Scientist: Start with the surface. Which part of the target does the binder cover?

Colleague: A mostly greasy one, edged with charge. The target is a bacterial DUF1905 domain-containing protein, and the binder is an antibody Fv. The patch runs through target W12, G14, P15, A16, P17 and F18, with F20 and F60 alongside and W41 on a neighbouring loop. Target K62, K71 and D72 supply the charges. Every statement about binding here is a prediction from a modelled interface, and the structures are computed too; nothing is measured.

Scientist: Here are the sequences, numbered straight along each chain.

Target: MEWVFDGEIFEWRGPAPFFFVAMPESDSAELKDEARSLIYWGQIPVHVVIGDTAFRTALFPKNGRYLVPLKDAVRSAAGIGEGDLITVALRPAWPSDDAPG

Starting binder, the first incumbent: VH: EVQLVESGPALVKPTQTLTLTCSFSGFSLSTSPINVSWIRQPPGKALEWLALILDYEGKEYITYSSSLKTRLTISKDTSKSQVVLTMTNMDPVDTATYYCARIPGDNPFSAALFPLWGRGTLVTVSS VL: QPVLTQPPSASGTPGQRVTISCSGSSSNIGSNDVSWYQQVPGTAPKLLIYGNNYRPSGVPDRFSGSKSATSASLAISGLQSEDEADYYCAAWDDDSDNPIVFGGGTKLTVL

Predicted structure:
């Protein structure tokens, strides 16, 4: 199963500056139920596609939504940054799947 | 397996500077970043967070407890697999057990998540 | 006062269910995950619950966590004498000058 959503890239300045895009709450709840067996330290491993850029990461729960971390290499490769409205496609990284990378 | 051990003086006089070392083993710097917090606990009292040091995207990030930030310095010595905490101008109210605790790697929301603690070292500040 | 408020004590008899509350604010528990720590006297704290309601490997399933709004709760079902310990909640606080905050701790006595 795959989720597709739009979101605005934002910075969260915690112990370091992190950049994210948030899944809608309803999508986050569906994903959590579907991928419950994959949850590790509260995180869900996923395959993500933004434009032509594909990468693997882990989603982090916050305020009933899963946040997609956008590390510097991904932002550079996709040409995206804080404040951009982007379309994200993602699916759980099941152990039997071929992962990009 | 990663292990953490605190070391430092058991007794410090008022106004002296405390230096604590968190040593860790079972660890490769190329595969596991050195990310720790220091936390203290006065006898019979609650836990109090002091400082953290975190590597993220090739940069080092440091946060101090605001009430103690002028007295604290945290640094890494990666050649020795150590994190060092220095606290200036010690006072009897700083008597506590001092812990170092590991923070998970790339998890941004894990700064208050401490899956691995050292055994702690008691520091008494007395004249 | 600690930023996160816990009752200073709690008690129960073996087999009972006990809950320990942790009250915070929108900038800490309301926005960030809660961790719980068990500390047997004379020992270092041990992670008991992370991500509001997940147990690390080796923690019995009679320990459970939950969160609603700005409050978190630790529940211990089937209480055992070895559960006698101090319990602390912790969270990141987005707005605080002290961004890692602990509760004041709850001393659990097993009668």
């Amino acid at each position: 199963m795959e989720w597709v959503f739009d979101g605005e890239i934002f910075e969260w300045r915690g112990p370091a500056p992190f950049f994210f895009v948030a899944m809608p709450e309803s999508d986050s709840a569906e994903l959590k139920d579907e991928a419950r067996s994959l949850i590790y330290w509260g995180q869900i491993p996923v395959h993500v596609v933004i434009g032509d850029t594909a990468f693997r990461t882990a989603l982090f729960p916050k305020n009933g939504r899963y946040l997609v971390p956008l590390k510097d290499a991904v932002r550079s490769a996709a040409g995206i940054g804080e404040g951009d409205l982007i379309t994200v496609a993602l699916r759980p990284a099941w152990p039997s799947d071929d992962a990009p990378g | 397996e990663v292990q953490l051990v605190e070391s430092g003086p058991a007794l410090v006089k008022p106004t002296q500077t405390l230096t604590l070392t968190c040593s860790f083993s079972g660890f490769s710097l190329s595969t596991s970043p050195i990310n720790v917090s220091w936390i203290r606990q006065p006898p019979g009292k609650a836990l109090e967070w002091l400082a953290l040091i975190l590597d993220y995207e090739g940069k080092e990030y440091i946060t101090y407890s605001s009430s103690l930030k002028t007295r604290l310095t945290i640094s890494k010595d990666t050649s020795k697999s150590q994190v060092v905490l220095t606290m200036t101008n010690m006072d009897p109210v700083d008597t506590a057990t001092y812990y170092c605790a590991r923070i998970p790697g790339d998890n941004p929301f894990s700064a208050a998540l401490f899956p691995l603690w050292g055994r702690g070292t008691l520091v008494t500040v007395s004249s | 006062q600690p930023v996160l408020t816990q009752p200073p004590s709690a008690s129960g008899t073996p087999g009972q269910r006990v809950t320990i509350s942790c009250s915070g604010s929108s900038s800490n528990i309301g926005s960030n995950d809660v961790s719980w720590y068990q500390q047997v006297p004379g020992t270092a704290p041990k992670l008991l619950i992370y991500g509001n309601n997940y147990r690390p490997s080796g923690v019995p399933d009679r320990f459970s966590g939950s969160k609603s709004a700005t409050s978190a709760s630790l529940a211990i079902s089937g209480l055992q004498s070895e559960d006698e310990a101090d319990y602390y909640c912790a969270a990141w606080d987005d707005d605080s000058d002290n961004p890692i905050v602990f509760g004041g701790g709850t001393k659990l006595t097993v009668l």

Scientist: The first mutant combines heavy-chain Y61->L in CDR-H2, heavy-chain N107->Y in CDR-H3 and light-chain D94->V in CDR-L3. How does it fare?

Colleague: It is predicted to destabilize the complex strongly, so the incumbent stays. In the incumbent, Y61 lies against target A16 and P17, N107 against F60, and D94 hydrogen-bonds to W12. The mutant's placement is too uncertain to read new contacts from, so the cause stays open.

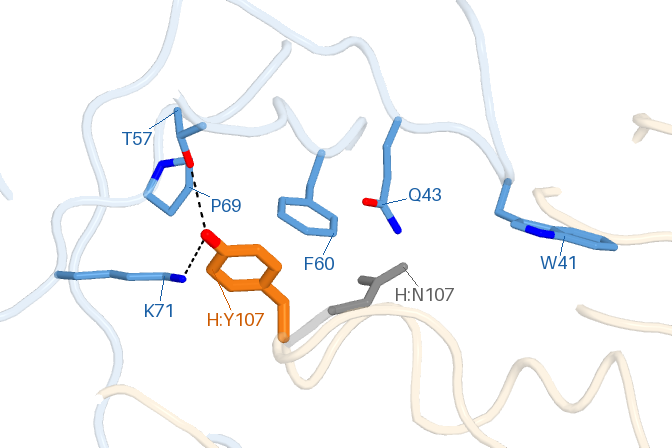
Heavy-chain N107->Y near target W41, Q43, T57, F60, P69 and K71, with the old side chain gray, the new one orange and the target's residues blue. Each close-up shows one of several predicted models, with close polar atoms joined by dashes; the text counts only contacts that most of the models share.

Scientist: Next, heavy-chain E57->I in CDR-H2, heavy-chain N107->K and light-chain Y54->H in CDR-L2?

Colleague: This mutant, too, is predicted to destabilize the complex strongly, and the incumbent holds. E57 touches target K71 and hydrogen-bonds to the backbone of D72, while Y54 rests on I39 and G42. Isoleucine can make neither a charge pairing nor a side-chain hydrogen bond, which may contribute. Again the model gives no dependable placement, so the three substitutions can't be separated.

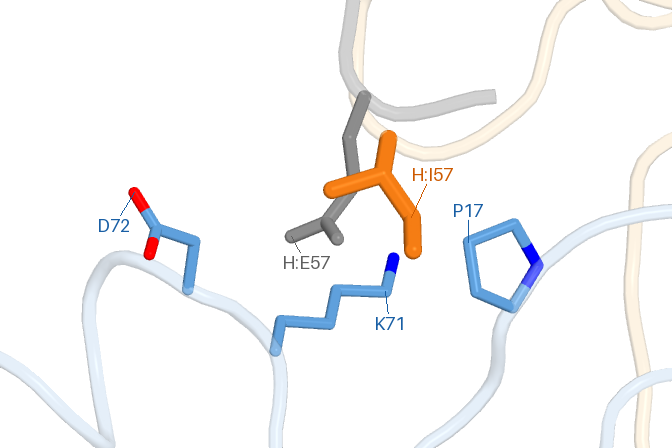
Heavy-chain E57->I laid onto the earlier design's pose, with target P17, K71 and D72.

Scientist: What about heavy-chain Y61->F, heavy-chain P115->W in CDR-H3 and light-chain D94->Y?

Colleague: A strong destabilization of the complex is predicted; the incumbent is unchanged. F61 keeps target A16 and P17, and W115 keeps W41, as P115 does. The visible loss is at position 94, where the hydrogen bond to W12 gives way to a slight brush with R13. That lost polar contact may be part of the cost, but the contacts don't explain so large a drop.

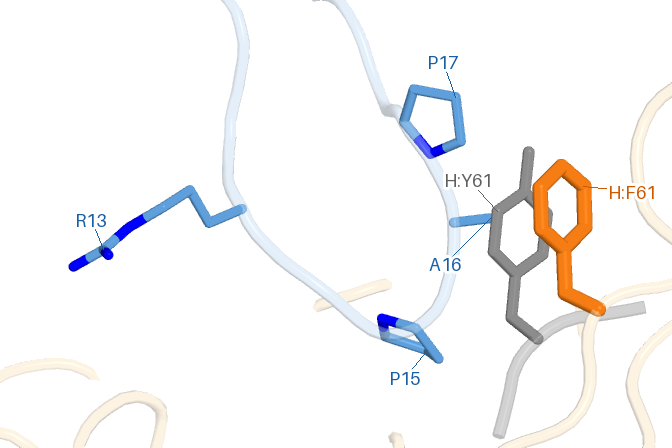
Heavy-chain Y61->F beside target R13, P15, A16 and P17.

Scientist: Now three in CDR-H3: heavy-chain N107->D, P108->E and L113->Y?

Colleague: The mutant is predicted to destabilize the complex, so it is set aside. P108 sits among target W12, F18, F20 and F60; E108 holds none of them. D107 leaves F60 and only grazes Q43, while Y113 trades W41 for F60. The whole pose shifts, and F109 loses W12, K62 and L67 while gaining F18 and P69. A likely factor is that a charged glutamate suits an aromatic pocket poorly.

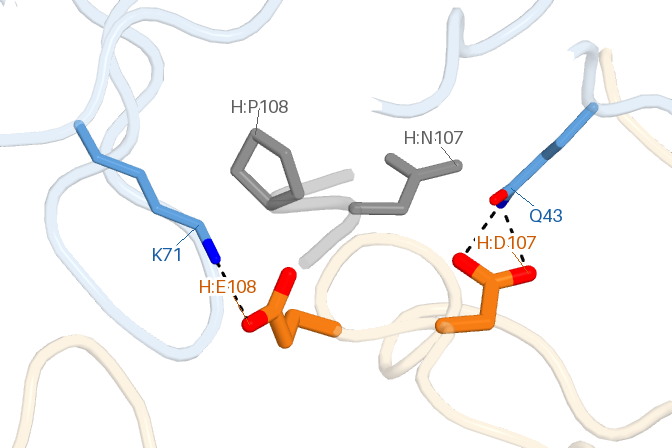
Heavy-chain P108->E and N107->D near target Q43 and K71, with the old binder laid onto the new pose.

Scientist: Heavy-chain Y56->M in CDR-H2, with light-chain Y54->I and D94->E?

Colleague: That is predicted to destabilize the complex, and the incumbent remains. Y56 covers target A16 and F18; M56 keeps only F18. I54 loses I39 and G42. E94 swaps the hydrogen bond to W12 for a salt bridge with K62, and heavy-chain E57 now lies near D72, a like charge. Perhaps the new salt bridge doesn't repay the contact lost with both tyrosines.

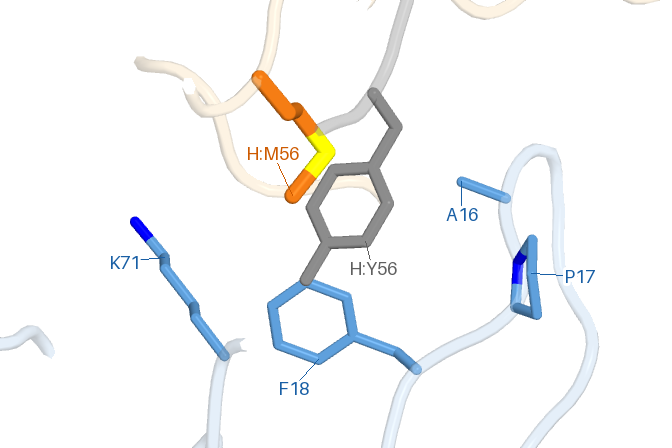
Heavy-chain Y56->M beside target A16, P17, F18 and K71.

Scientist: Heavy-chain Y61->L again, this time with light-chain S31->H in CDR-L1 and light-chain D94->M?

Colleague: The complex is predicted to be destabilized, so nothing carries forward. L61 holds target A16 but not P17. H31 gains a hydrogen bond from its backbone to K62, where S31 has only glancing contact, and M94 loses W12. The pose shifts as well: P108 leaves F20 and F60, and Y56 moves from A16 to K71. Leucine's smaller, non-aromatic side chain may cover the prolines less well.

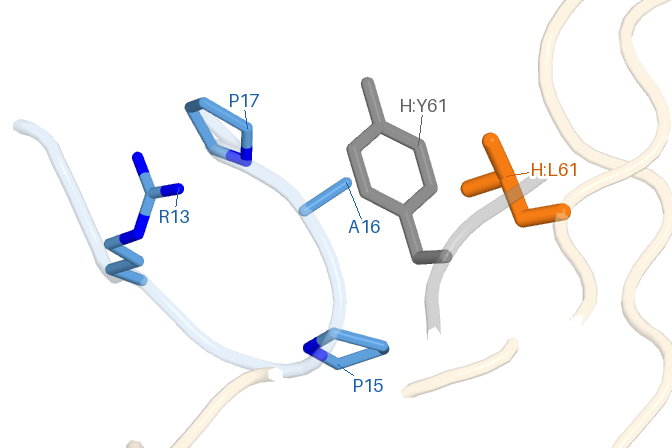
Heavy-chain Y61->L beside target R13, P15, A16 and P17.

Scientist: Then both CDR-H2 tyrosines at once, heavy-chain Y56->T and Y61->E?

Colleague: Predicted to destabilize the complex; the incumbent stands. T56 keeps target F18 but loses A16, and E61 keeps A16 but loses P17. P108 also drops F20. Threonine is small and glutamate is charged, so both probably serve this nonpolar surface less well than tyrosine.

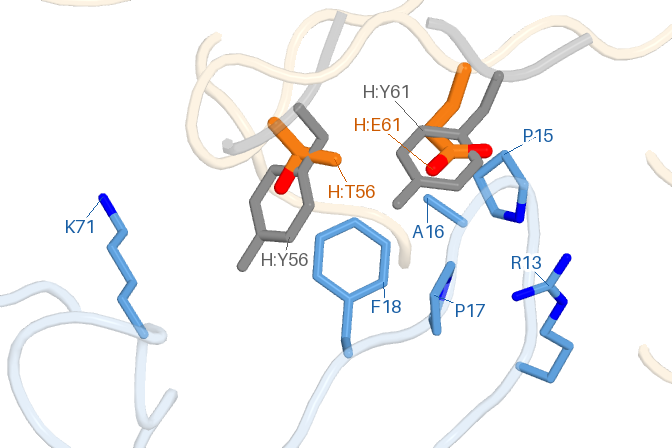
Heavy-chain Y61->E and Y56->T near target R13, P15, A16, P17, F18 and K71.

Scientist: Heavy-chain Y61->N, with D106->Y and L113->V in CDR-H3?

Colleague: This mutant is predicted to destabilize the complex and is dropped. N61 reaches target A16 only. Y106 gives up D106's salt bridge with K71 and touches Q43 instead, while V113 has no lasting contact where L113 met W41. Less nonpolar contact at 61 and 113 is a plausible reason, though the lost salt bridge is mixed in.

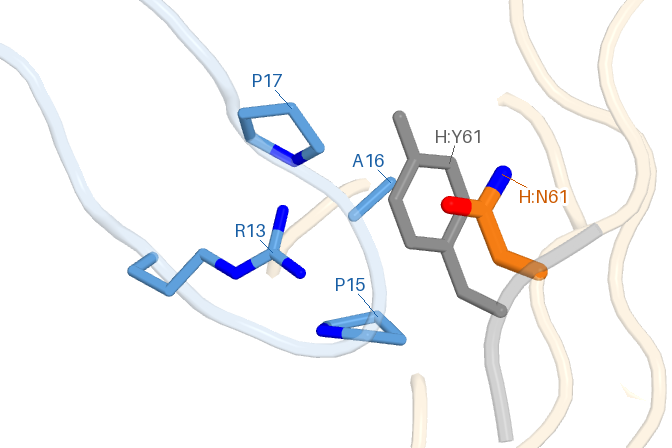
Heavy-chain Y61->N beside target R13, P15, A16 and P17.

Scientist: Heavy-chain Y56->I, with light-chain N32->Q and D33->V, both in CDR-L1?

Colleague: It is predicted to destabilize the complex strongly, leaving the incumbent in place. I56 keeps target F18 without A16. Q32 loses N32's hydrogen bond to K62, and V33 stays at the edge of P61, just as D33 does. Elsewhere P108 loses F60, A111 loses P15, and E57 sits near the like-charged D72. Losing both packing and a polar contact may explain some of it.

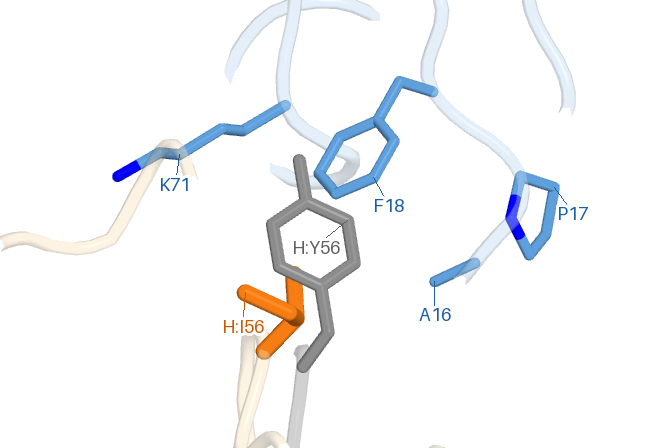
Heavy-chain Y56->I beside target A16, P17, F18 and K71.

Scientist: Heavy-chain D106->G with heavy-chain P115->L?

Colleague: Predicted stability is about the same, so the incumbent keeps its place. G106 has no side chain to pair with target K71 and merely nears F60. L115 still lies on W41, and heavy-chain L52 loses P15. The salt bridge from D106 may therefore be worth little here, unless L115 quietly makes up for it.

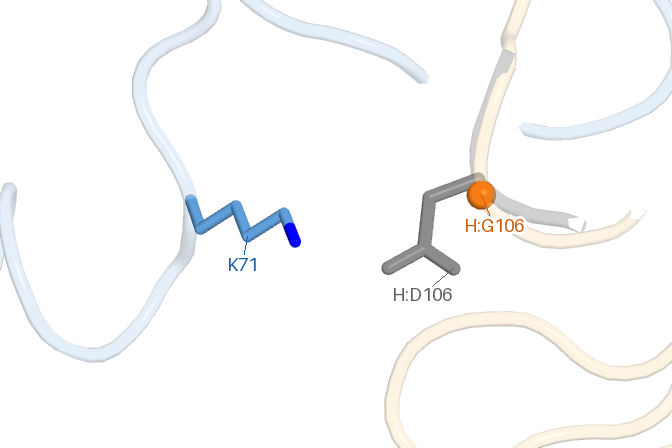
Heavy-chain D106->G near target K71.

Scientist: Heavy-chain A111->K in CDR-H3, with light-chain D94->Y?

Colleague: A strong destabilization is predicted, and the incumbent is kept. A111 is a small residue against target P15, and D94 bonds to W12. Lysine is long and charged, so it may fit poorly beside that proline. The mutant's placement isn't reliable enough to confirm this.

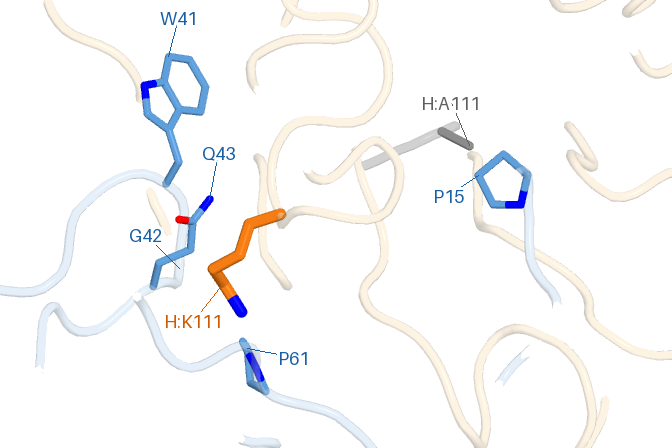
Heavy-chain A111->K laid onto the earlier design's pose, with target P15, W41, G42, Q43 and P61.

Scientist: Heavy-chain Y56->K with heavy-chain Y61->N?

Colleague: The pair is predicted to destabilize the complex, so the incumbent survives. K56 actually gains a salt bridge with target D72 and a hydrogen bond to the backbone of P17, and it keeps F18. But A16 is lost at 56 and P17 at 61, P108 leaves F20 and F60, and A111 leaves P15. The new polar contacts seemingly don't repay the lost packing.

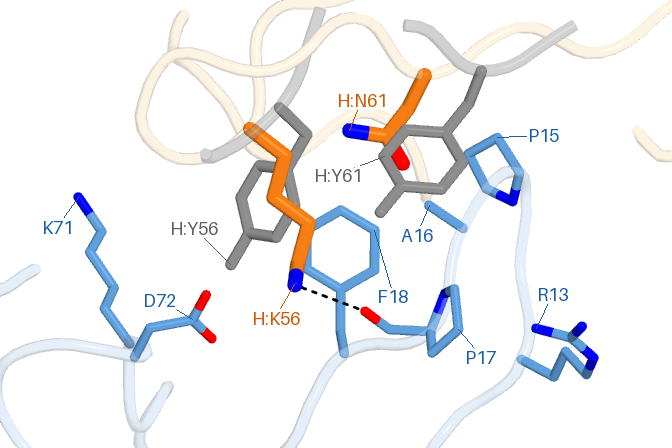
Heavy-chain Y56->K and Y61->N near target R13, P15, A16, P17, F18, K71 and D72.

Scientist: Heavy-chain P108->I with light-chain S31->F?

Colleague: This one is predicted to stabilize the complex and becomes the incumbent. I108 touches only target F18, fewer partners than P108 has. F31 lies on K62, and its backbone hydrogen-bonds to N63. D106 gains hydrogen bonds to Y40 and Q43, and N107 gains one to the backbone of W41, while F109 gives up W12 and K62. The added hydrogen bonds may outweigh the lost packing, but the two substitutions can't be credited separately.

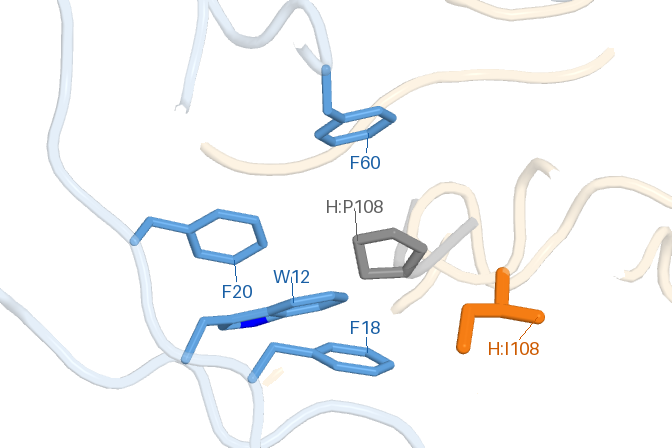
Heavy-chain P108->I among target W12, F18, F20 and F60.

Scientist: From that incumbent, three in the light-chain: F31->S, which restores the starting residue, N53->D in CDR-L2 and S96->L in CDR-L3?

Colleague: The mutant is predicted to stabilize the complex further, and it takes over as the incumbent. S31 gives up F31's packing on target K62 but hydrogen-bonds to it through its backbone. D53 has no steady contact, and L96 only skims R13 and G14. The clearest gain is at unchanged D94, now in a salt bridge with K62; those opposite charges may help. Which substitution matters most is unresolved.

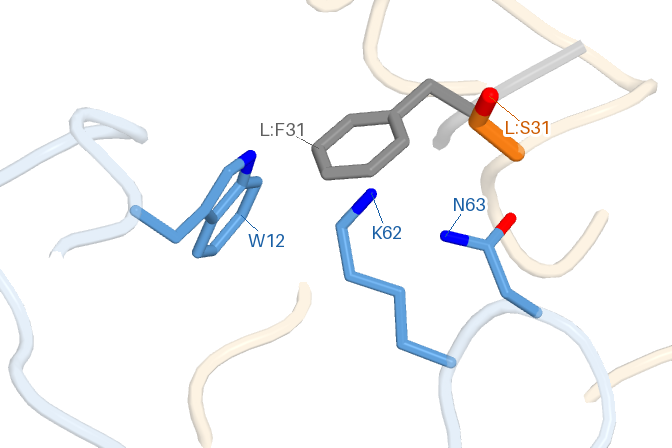
Light-chain F31->S near target W12, K62 and N63.

Scientist: And heavy-chain F109->P with light-chain D33->V and W92->F?

Colleague: Another predicted stabilization, so this mutant replaces the incumbent. P109 gives up F109's packing on target F18, F20, F60 and P69. V33, however, now packs on P61, and F92 keeps W12 and P15 while leaving G14. I108 gains F60, S110 gains W12, and light-chain Y50 gains G42. D94 loses its bond to W12. Nonpolar valine probably suits P61 better than aspartate does, but the gain belongs to the set.

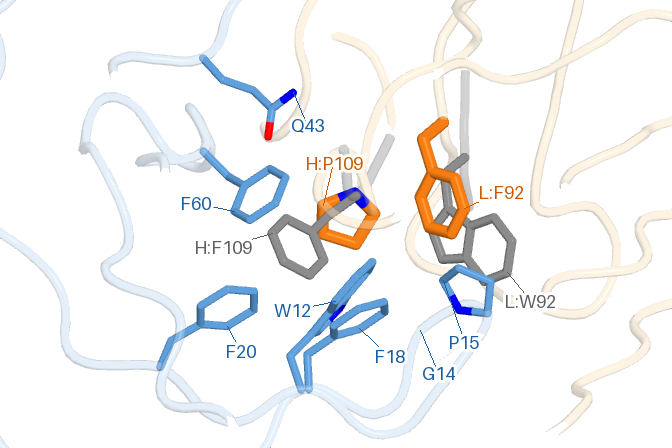
Heavy-chain F109->P and light-chain W92->F near target W12, G14, P15, F18, F20, Q43 and F60.

Scientist: So which design finishes best?

Colleague: That last mutant. It is predicted to stabilize the complex far more than the starting binder does. It carries heavy-chain P108->I and F109->P, plus light-chain D33->V, N53->D, W92->F and S96->L.

Final binder: VH: EVQLVESGPALVKPTQTLTLTCSFSGFSLSTSPINVSWIRQPPGKALEWLALILDYEGKEYITYSSSLKTRLTISKDTSKSQVVLTMTNMDPVDTATYYCARIPGDNIPSAALFPLWGRGTLVTVSS VL: QPVLTQPPSASGTPGQRVTISCSGSSSNIGSNVVSWYQQVPGTAPKLLIYGNDYRPSGVPDRFSGSKSATSASLAISGLQSEDEADYYCAAFDDDLDNPIVFGGGTKLTVL

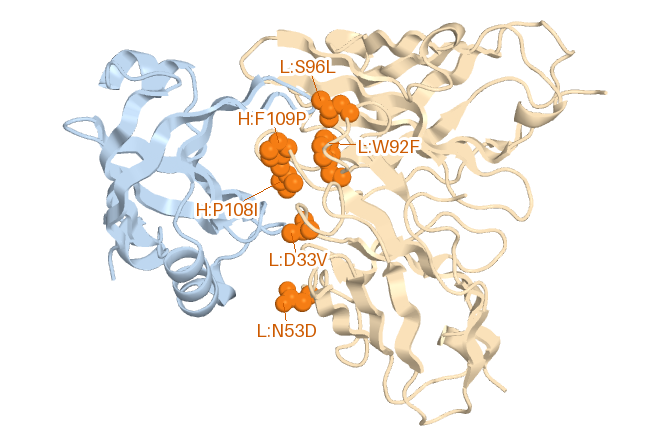
The whole final complex, target pale blue and binder pale orange, with side chains that differ from the start as orange spheres.

Scientist: What does this target want from a binder?

Colleague: The predictions favor tyrosine at heavy-chain 56 and 61, against target A16, P17 and F18. Every replacement tried there sits in a losing mutant, always with other substitutions, so the case is consistent but not isolated. Even Y61->F loses while keeping its contacts.

Around target W41, they favor nonpolar side chains: heavy-chain L113 and P115, with light-chain L47 and Y50. P115->L appears tolerable. Near W12 and P15, light-chain F92 works in the final design, and a small residue at heavy-chain 111 looks safer than lysine. At heavy-chain 108, isoleucine appears in a winning set and glutamate in a losing one, which argues for keeping charge out of the aromatic pocket.

At the charged rim, light-chain D94 pairs with target K62 and D53 with K32 in the final model, while heavy-chain E57 contacts K71 and D72. Keeping D94 looks wise, since all its replacements fall in losing mutants, even glutamate, which keeps the charge. Heavy-chain D106 seems more expendable. Light-chain 31 stays open, because both phenylalanine and the return to serine come in winning sets.

What to avoid, then, is trading broad nonpolar contact for a new charge or hydrogen bond on the assumption that it will pay.